# Reshaping a minibinder for a tRNA methyltransferase

The target is a tRNA 5-hydroxyuridine methyltransferase from Bacillota bacteria. Its binding site spans helices and loops, where nonpolar side chains lie among many arginines.

Target sequence: MAHVVNREIENYLRQLVPERDLLLKSLEEKAEQEYVSIVLPEVAQFLHLMALQSRAQNILEIGTAIGYSTIWLARVAKQNGGRVTTIEINQRRYEKALNSIKQSGLEDVISIIKAHAADILPTLSGTYDFIFVDAAKGQYSSFFEKLYPRLQTGGLIIFDNVLADGLVICNDEDIERRQRTMVRRLREFLKMITGYPGLVASVIPMGDGLVVGYKTG

Starting minibinder, 68 residues: MSIETLEKMINSTKSKIEAIYRKYAGEKPTADDEDIDTDGFSDNDFFYVEEYEEDLEMLQGLLEKAKQ

A model of the two together, with the target as the first chain:
């Protein structure tokens, strides 16, 4: 109970991720030192694989943080002659992400917007073949509602951290009161998205859980 | 970042959380109030509480490190 993946297995999988280059390694170290959340290296590798498999060209990311996953995705977009739009609401994270993007040499591929996703999404035009959501877990159903119309048929949408470190299966009495709203919303989100007409979705117990959805119609 | 600056940022972030809580609480809440029922918050207010709590966790980690 409470763990998404056995910790020893999780560490083993992380060790299997190929050596990252100096930039990505420096971002991993910076995140640890500065207490900033980034995707796990094995999750980043999975996102990269999915973006390659889907031949992603027009990528949308909700939750830039310091730009770690952004760079993993943007390298695929660059290969395919496309781009990444990424949204970050927090000023400090936004500023760190700007620096990361500059160091990556991917400024021509990455457009970063400092905004609340709920505010900016209605103003965006066009559609995306790959969407990654890694922010504001209590908003995932609301974000999906706004994002689904903008996801291309045959496109992928991926949500990170959907299992809340195992809290989604805990009794409410064992969940701190402050976390209960977020956990309840995640449970509702998981039920809704796995049964959503026009989407084939699976919940994958990697890292803190991922939803991977493929838009069929 | 200095201890003084971190403490100011922590207090500022706590004040933002408290301002949101006051919209829903009948008493003078603090940012540390564990009994606040957030189910009734608007989506936007709940979003910002989550964002500010993430900032607070980061800042408190940095403060603890700076004191070592």
């Amino acid at each position: 109970m409470a763990h998404v993946v056995n910790r020893e297995i999780e560490n083993y999988l992380r060790q299997l991720v190929p050596e990252r280059d100096l930039l990505l390694k420096s971002l991993e170290e910076k995140a640890e030192q500065e207490y900033v959340s980034i995707v796990l290296p094995e999750v980043a590798q999975f996102l990269h694989l999915m973006a390659l498999q889907s031949r992603a060209q027009n990528i949308l990311e909700i939750g830039t943080a310091i730009g770690y996953s952004t760079i993993w995705l943007a390298r695929v977009a660059k290969q395919n002659g496309g781009r990444v739009t990424t949204i970050e609401i927090n000023q400090r994270r936004y500023e760190k992400a700007l620096n990361s993007i500059k160091q990556s040499g991917l400024e021509d591929v990455i457009s970063i917007i400092k905004a609340h996703a709920a505010d900016i999404l209605p103003t965006l035009s066009g559609t995306y073949d790959f969407i990654f959501v890694d922010a504001a877990k209590g908003q995932y159903s609301s974000f999906f509602e706004k994002l689904y119309p903008r996801l291309q048929t045959g496109g992928l949408i991926i949500f990170d951290n959907v299992l809340a470190d195992g809290l989604v299966i805990c009794n409410d009495e064992d969940i701190e009161r402050r976390q209960r709203t977020m956990v309840r919303r995640l449970r509702e989100f998981l039920k809704m998205i796995t049964g959503y007409p026009g989407l084939v979705a699976s919940v994958i117990p990697m890292g803190d859980g991922l939803v991977v959805g493929y838009k069929t119609g | 970042m200095s201890i003084e600056t971190l403490e100011k940022m922590i207090n500022s972030t706590k004040s933002k959380i408290e301002a949101i809580y006051r919209k829903y609480a009948g008493e003078k809440p603090t940012a540390d109030d564990e009994d606040i029922d957030t189910d009734g918050f608007s989506d936007n207010d709940f979003f910002y509480v989550e964002e500010y709590e993430e900032d607070l966790e980061m800042l408190q980690g940095l403060l603890e490190k700076a004191k070592q």

All structures and outcomes here are computed, so every comparison reflects a prediction rather than a laboratory measurement.

The binder's second helix supplies most of the starting contacts, running from target R185 past I89 and H116 to R92 and Y35. The loop before it meets target T181 and R184, while the first helix reaches target R92. Each variant is built from the best design so far and compared with it.

## The second helix and the loop leading into it

The first variant combines F47N and E54Y in the second helix, and it comes out behind in the prediction. Binder F47 rests against target I89, H116, A136 and Q139. Asparagine hydrogen-bonds to H116 and stays against Q139, but leaves the nonpolar I89 and A136.

Binder Y54 gains a hydrogen bond to the backbone of target S37, while binder D43 and D55 lose their links to target Q139 and R92, respectively. The new polar contacts probably fail to repay these losses, though the two swaps cannot be judged separately.

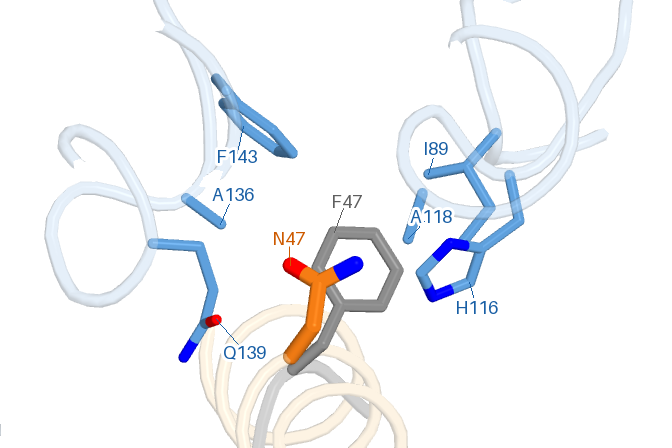
F47N beside target I89, H116, A136 and Q139, with the old side chain gray, the new one orange and target residues blue. Here and below, any dashes link polar atoms that lie close in one sampled model; the text goes by what most predictions agree on, which may be fewer bonds.

D35I in the loop, with F46S and G61W in the second helix, is disfavored by the calculation. Binder F46 originally lies across target T181, M182 and R185, whereas D35 and G61 only graze target R177 and Y35. The variant cannot be placed reliably, so its contacts are unknown. Shrinking a broad aromatic ring to serine is one plausible cause, and the bulk of tryptophan is another.

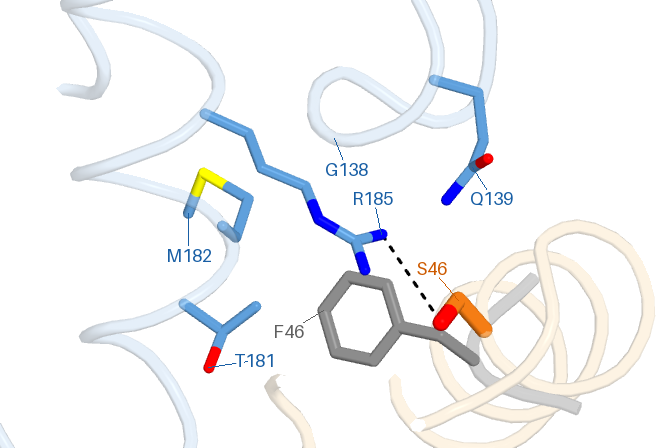
F46S with target Q139, T181, M182 and R185.

With the single loop swap D39Q, predicted affinity is essentially unchanged. Glutamine gives up the aspartate's salt bridge to target R184 and its side-chain hydrogen bond to target T181, but the binder backbone still bonds to T181. The two side-chain interactions therefore seem to add little, perhaps because water competes for them. The swap is not kept.

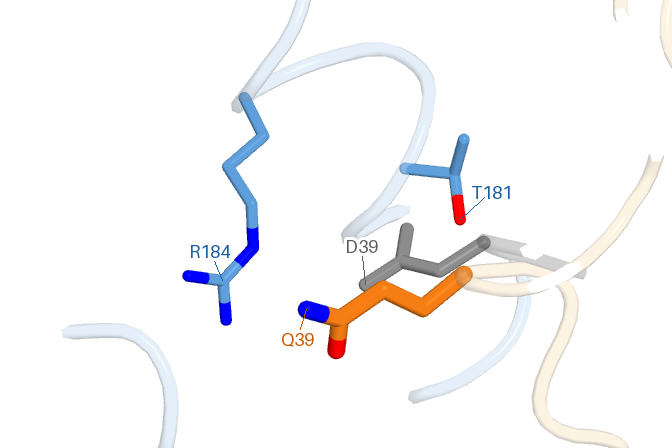
D39Q next to target T181 and R184.

D55P, in the second helix, is inferior by the score. Binder D55 hydrogen-bonds to target N90 and pairs its charge with R92 and R93, while the proline variant yields no trustworthy arrangement. Proline removes the charge and also lacks the backbone NH that a helix needs, so either effect could be responsible.

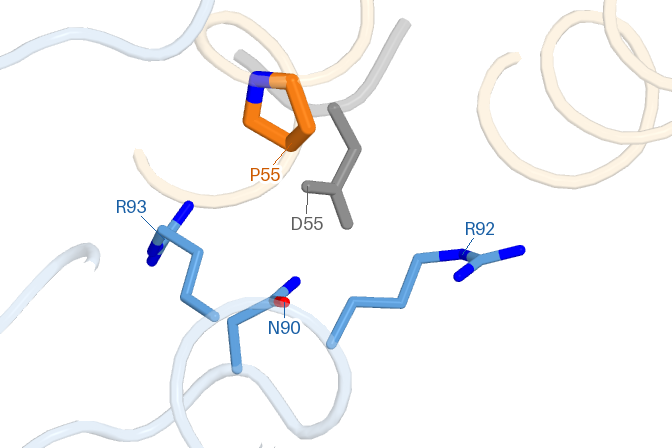
D55P with target N90, R92 and R93.

The variant carrying M9Y, I36E and D43L falls far behind in the prediction. Beforehand, binder M9 in the first helix leans on target R92, and I36 in the loop brushes target R177. Binder D43, early in the second helix, forms a salt bridge with target R185 and bonds through its backbone to Q139. Leucine cannot replace that charge pairing, but with three swaps and no dependable model of the complex, the cause remains open.

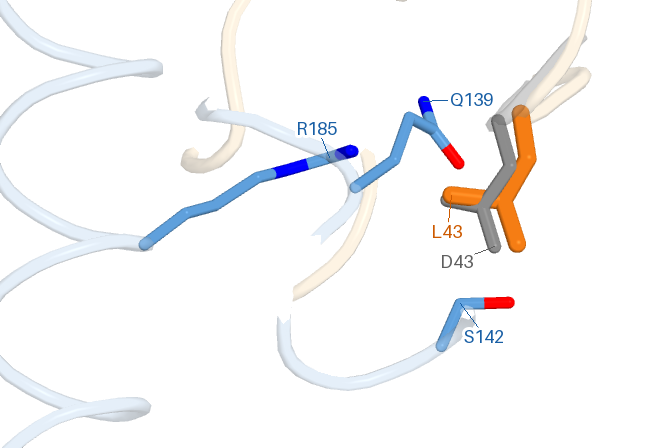
D43L, laid onto the earlier design's pose, with target Q139, S142 and R185.

Predicted affinity falls when the loop swaps D32K and S42P accompany F46L. Neither loop position holds a lasting contact before or after. Leucine only skims target Q139, T181 and R185, and it loses the ring's contact with M182. Binder D55 also loses its salt bridge to target R92.

Binder F47 and E50 pick up contacts nearby, apparently too little to compensate. Leucine may be too small for this surface, although the loop swaps could also contribute.

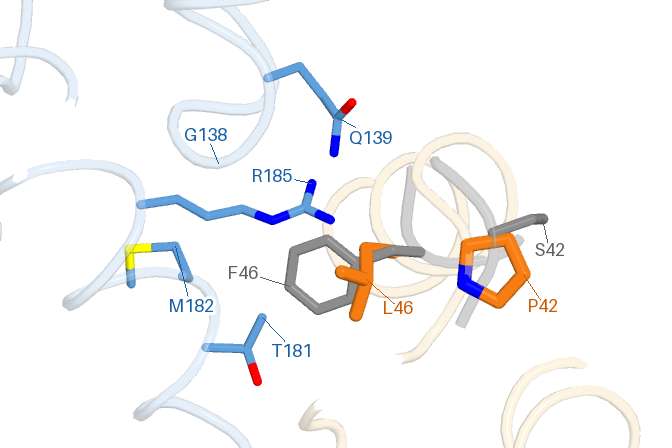
F46L and S42P, shown with target Q139, T181, M182 and R185.

## The middle of the second helix

E51Y, made alone, comes out ahead in the prediction. Binder E51 forms a salt bridge with target R93, but also sits near the negative charge of target E88. Tyrosine keeps the contact with target I89, settles against N90 and hydrogen-bonds to it.

The gain comes even though binder D55 also parts from target R93 and binder Y48 from target I89. Relief from charge repulsion, together with a ring that fits this spot, probably outweighs those losses. This variant replaces the starting binder as the best design so far.

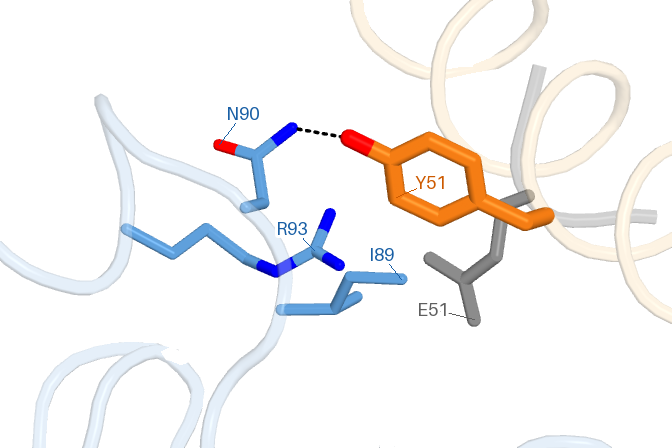
E51Y among target I89, N90 and R93.

## Where the loop meets the second helix

On the Y51 background, the calculation disfavors R22H with F46L. Binder position 22, in the first helix, has no persistent target contact with either side chain. Leucine here lies against target T181 and R185 but again misses M182, and binder D39 loses a hydrogen bond to T181. New contacts from binder I36 and E50 do not rescue the variant. Both leucine variants thus suggest that hydrophobicity is not enough without the reach of the ring.

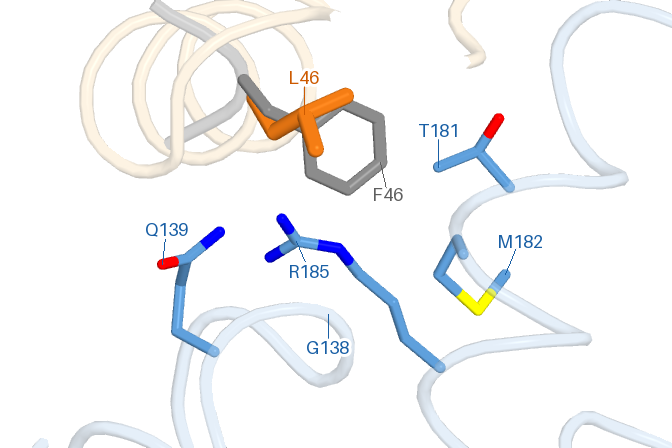
F46L near target T181, M182 and R185.

Pairing the loop swap T38H with F46T proves inferior by the score. Histidine trades a hydrogen bond to target T181 for one to the backbone of target R178, and it nestles against both residues. Threonine at binder position 46 retains only target R185. Every replacement of F46 so far is smaller, which fits a need for broad coverage, though none is tested alone.

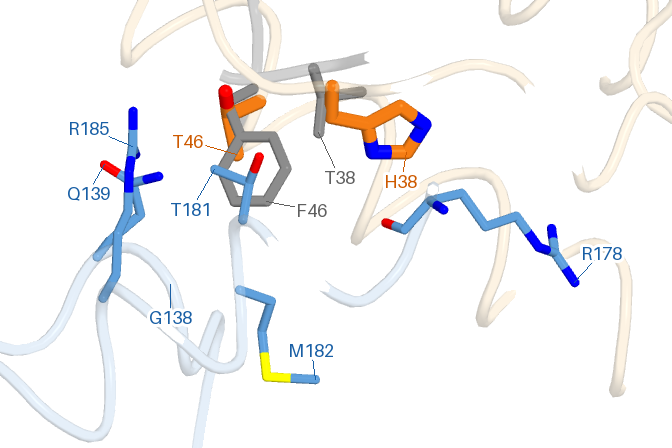
F46T and T38H with target R178, T181, M182 and R185.

D32Y and D33Y in the loop, together with F47H, lower predicted affinity. Neither tyrosine finds a stable partner, and the backbone hydrogen bonds from binder positions 31 and 32 to target R178 disappear. Histidine bonds to target H116 and touches Q139 and F143, but like asparagine it abandons I89 and A136. Both the looser loop and the more polar ring may be costly, and E51Y remains the only swap retained.

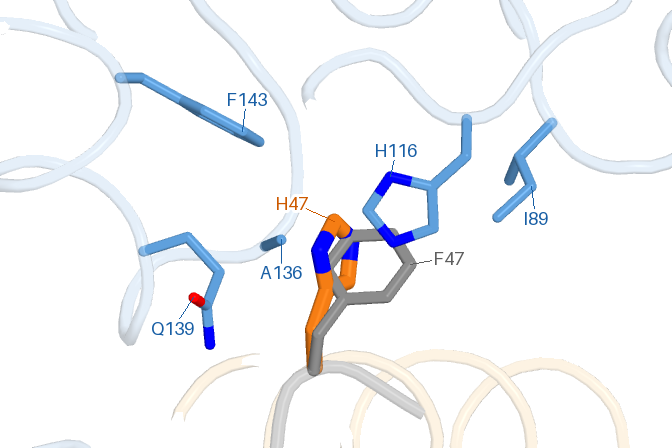
F47H alongside target I89, H116, A136, Q139 and F143.

## Charges in the loop and along the second helix

The combination of E34V, E53Q and M58E is favored by the calculation. In the loop, binder E34 sits close to the like charge of target E176. Valine removes that repulsion, lies against target R178 and makes a backbone-to-backbone hydrogen bond with it, while binder D32 loses its own bond to R178.

In the second helix, M58E exchanges a contact with target Y35 for a salt bridge to target R92, which binder L59 now also touches. Binder position 53 remains at the fringe of target R178. Better charge matching at two separate places is a reasonable explanation, and all three swaps carry forward.

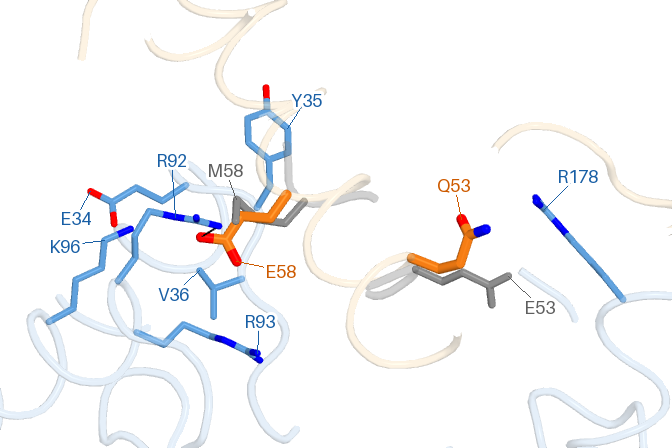
M58E and E53Q with target Y35, R92, R93 and R178.

The loop swap I36V leaves the prediction about level. Isoleucine makes only glancing contact with target R177 and R178, whereas the valine's backbone hydrogen-bonds to that of R178. An extra bond in a model does not guarantee a gain, and the best design so far keeps I36.

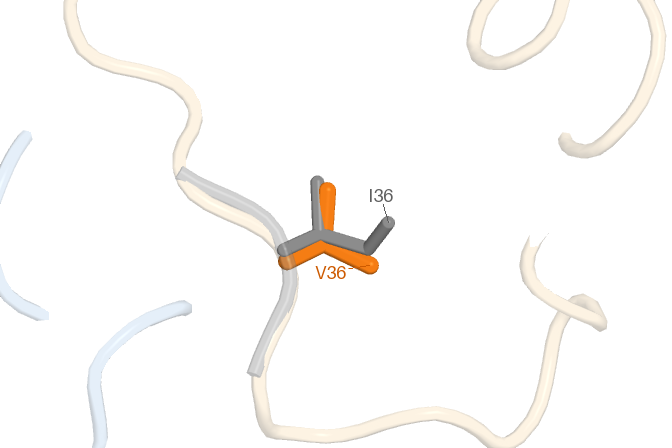
I36V, with no target residue close enough to be drawn.

## The first helix

Predicted affinity rises with K8E, I10V and S15A. None of these first-helix positions engages the target consistently, before or after. The one new contact is elsewhere, between the backbones of binder I36 and target R178, and a similar bond brings no gain in the preceding variant. The contacts therefore do not explain this result, though a subtle change in the binder's fold might. All three swaps join the best design so far.

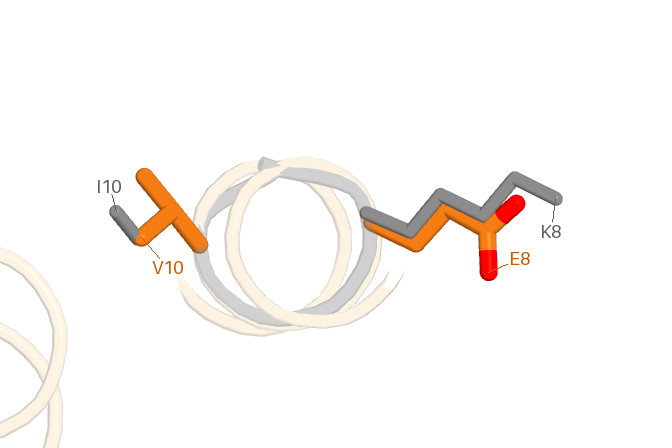
K8E and I10V, with no target residue near enough to show.

## Back along the second helix and loop

F47L with G61A, both in the second helix, comes out behind in the prediction. Alanine improves contact with target Y35, but leucine holds only target H116 and Q139. Hydrogen bonds from binder D43 to target Q139 and from binder Y51 to target N90 also vanish, and neither swap is kept.

All three variants that replace F47 lose its contacts with target I89 and A136, along with the backbone bond from binder D43. This suggests that phenylalanine helps seat the helix, although each variant includes other swaps.

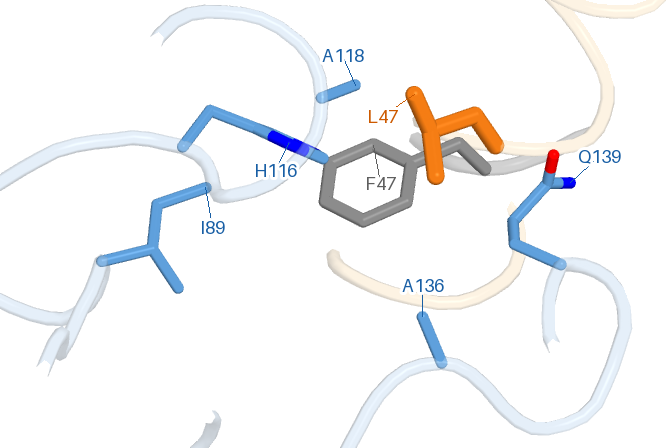
F47L with target I89, H116, A136 and Q139.

The loop variant with D32E and D35Q is superior by the score and becomes the best design so far. Old and new side chains alike only brush the target, position 32 at R178 and position 35 at R177. Their neighbors change more: the backbone of binder D33 gains a hydrogen bond to target R178, and binder I36 closes against the same arginine. The benefit may be indirect, arising from how the loop lies.

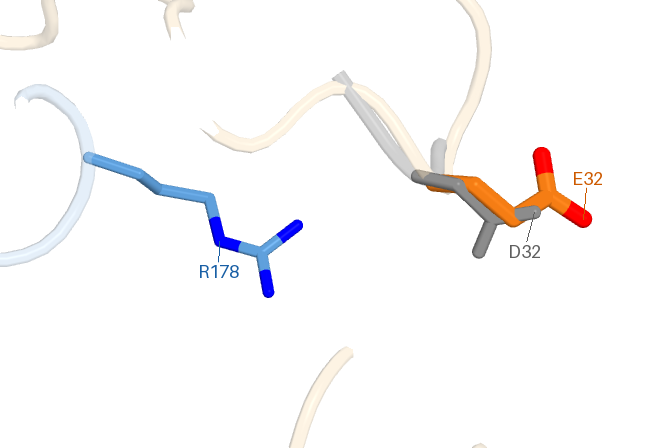
D32E beside target R178.

## What the target wants from a binder

The best design overall carries K8E, I10V, S15A, D32E, E34V, D35Q, E51Y, E53Q and M58E. It comes out far ahead of the start in the prediction, and its interface is modelled with confidence.

Final sequence: MSIETLEEMVNSTKAKIEAIYRKYAGEKPTAEDVQIDTDGFSDNDFFYVEYYQEDLEELQGLLEKAKQ

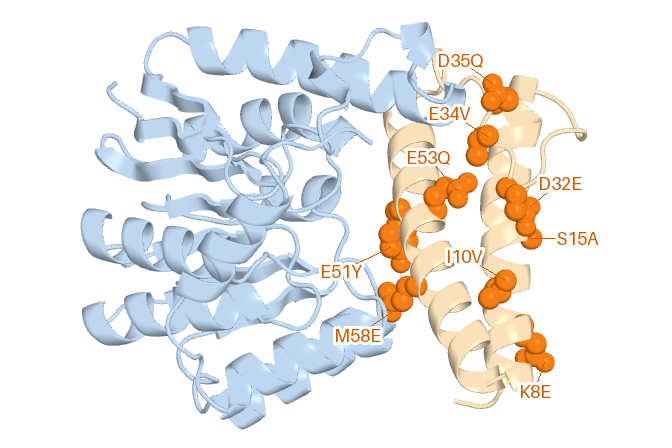
The whole final complex, with the target pale blue, the binder pale orange and side chains that differ from the start as orange spheres.

The predictions favor an aromatic center on the binder's second helix. F46 covers target T181, M182 and R185, while F47 spans target I89, H116, A136 and Q139. At binder position 51, tyrosine against target I89 and N90 is preferred to glutamate, the only gain traced to a single swap.

Around this center, the favored design points acidic side chains at arginines: binder D43 at target R185, D55 at R92, and E58 at R92 and R93. Its loop holds target R178 largely through backbone hydrogen bonds, with binder V34 and I36 adding nonpolar contact. The salt bridge from binder D39 appears dispensable.

The calculations argue against proline at binder position 55 and, less directly, against smaller or more polar residues at 46 and 47. They also suggest keeping acidic side chains away from target E88 and E176, even on a surface so rich in arginine.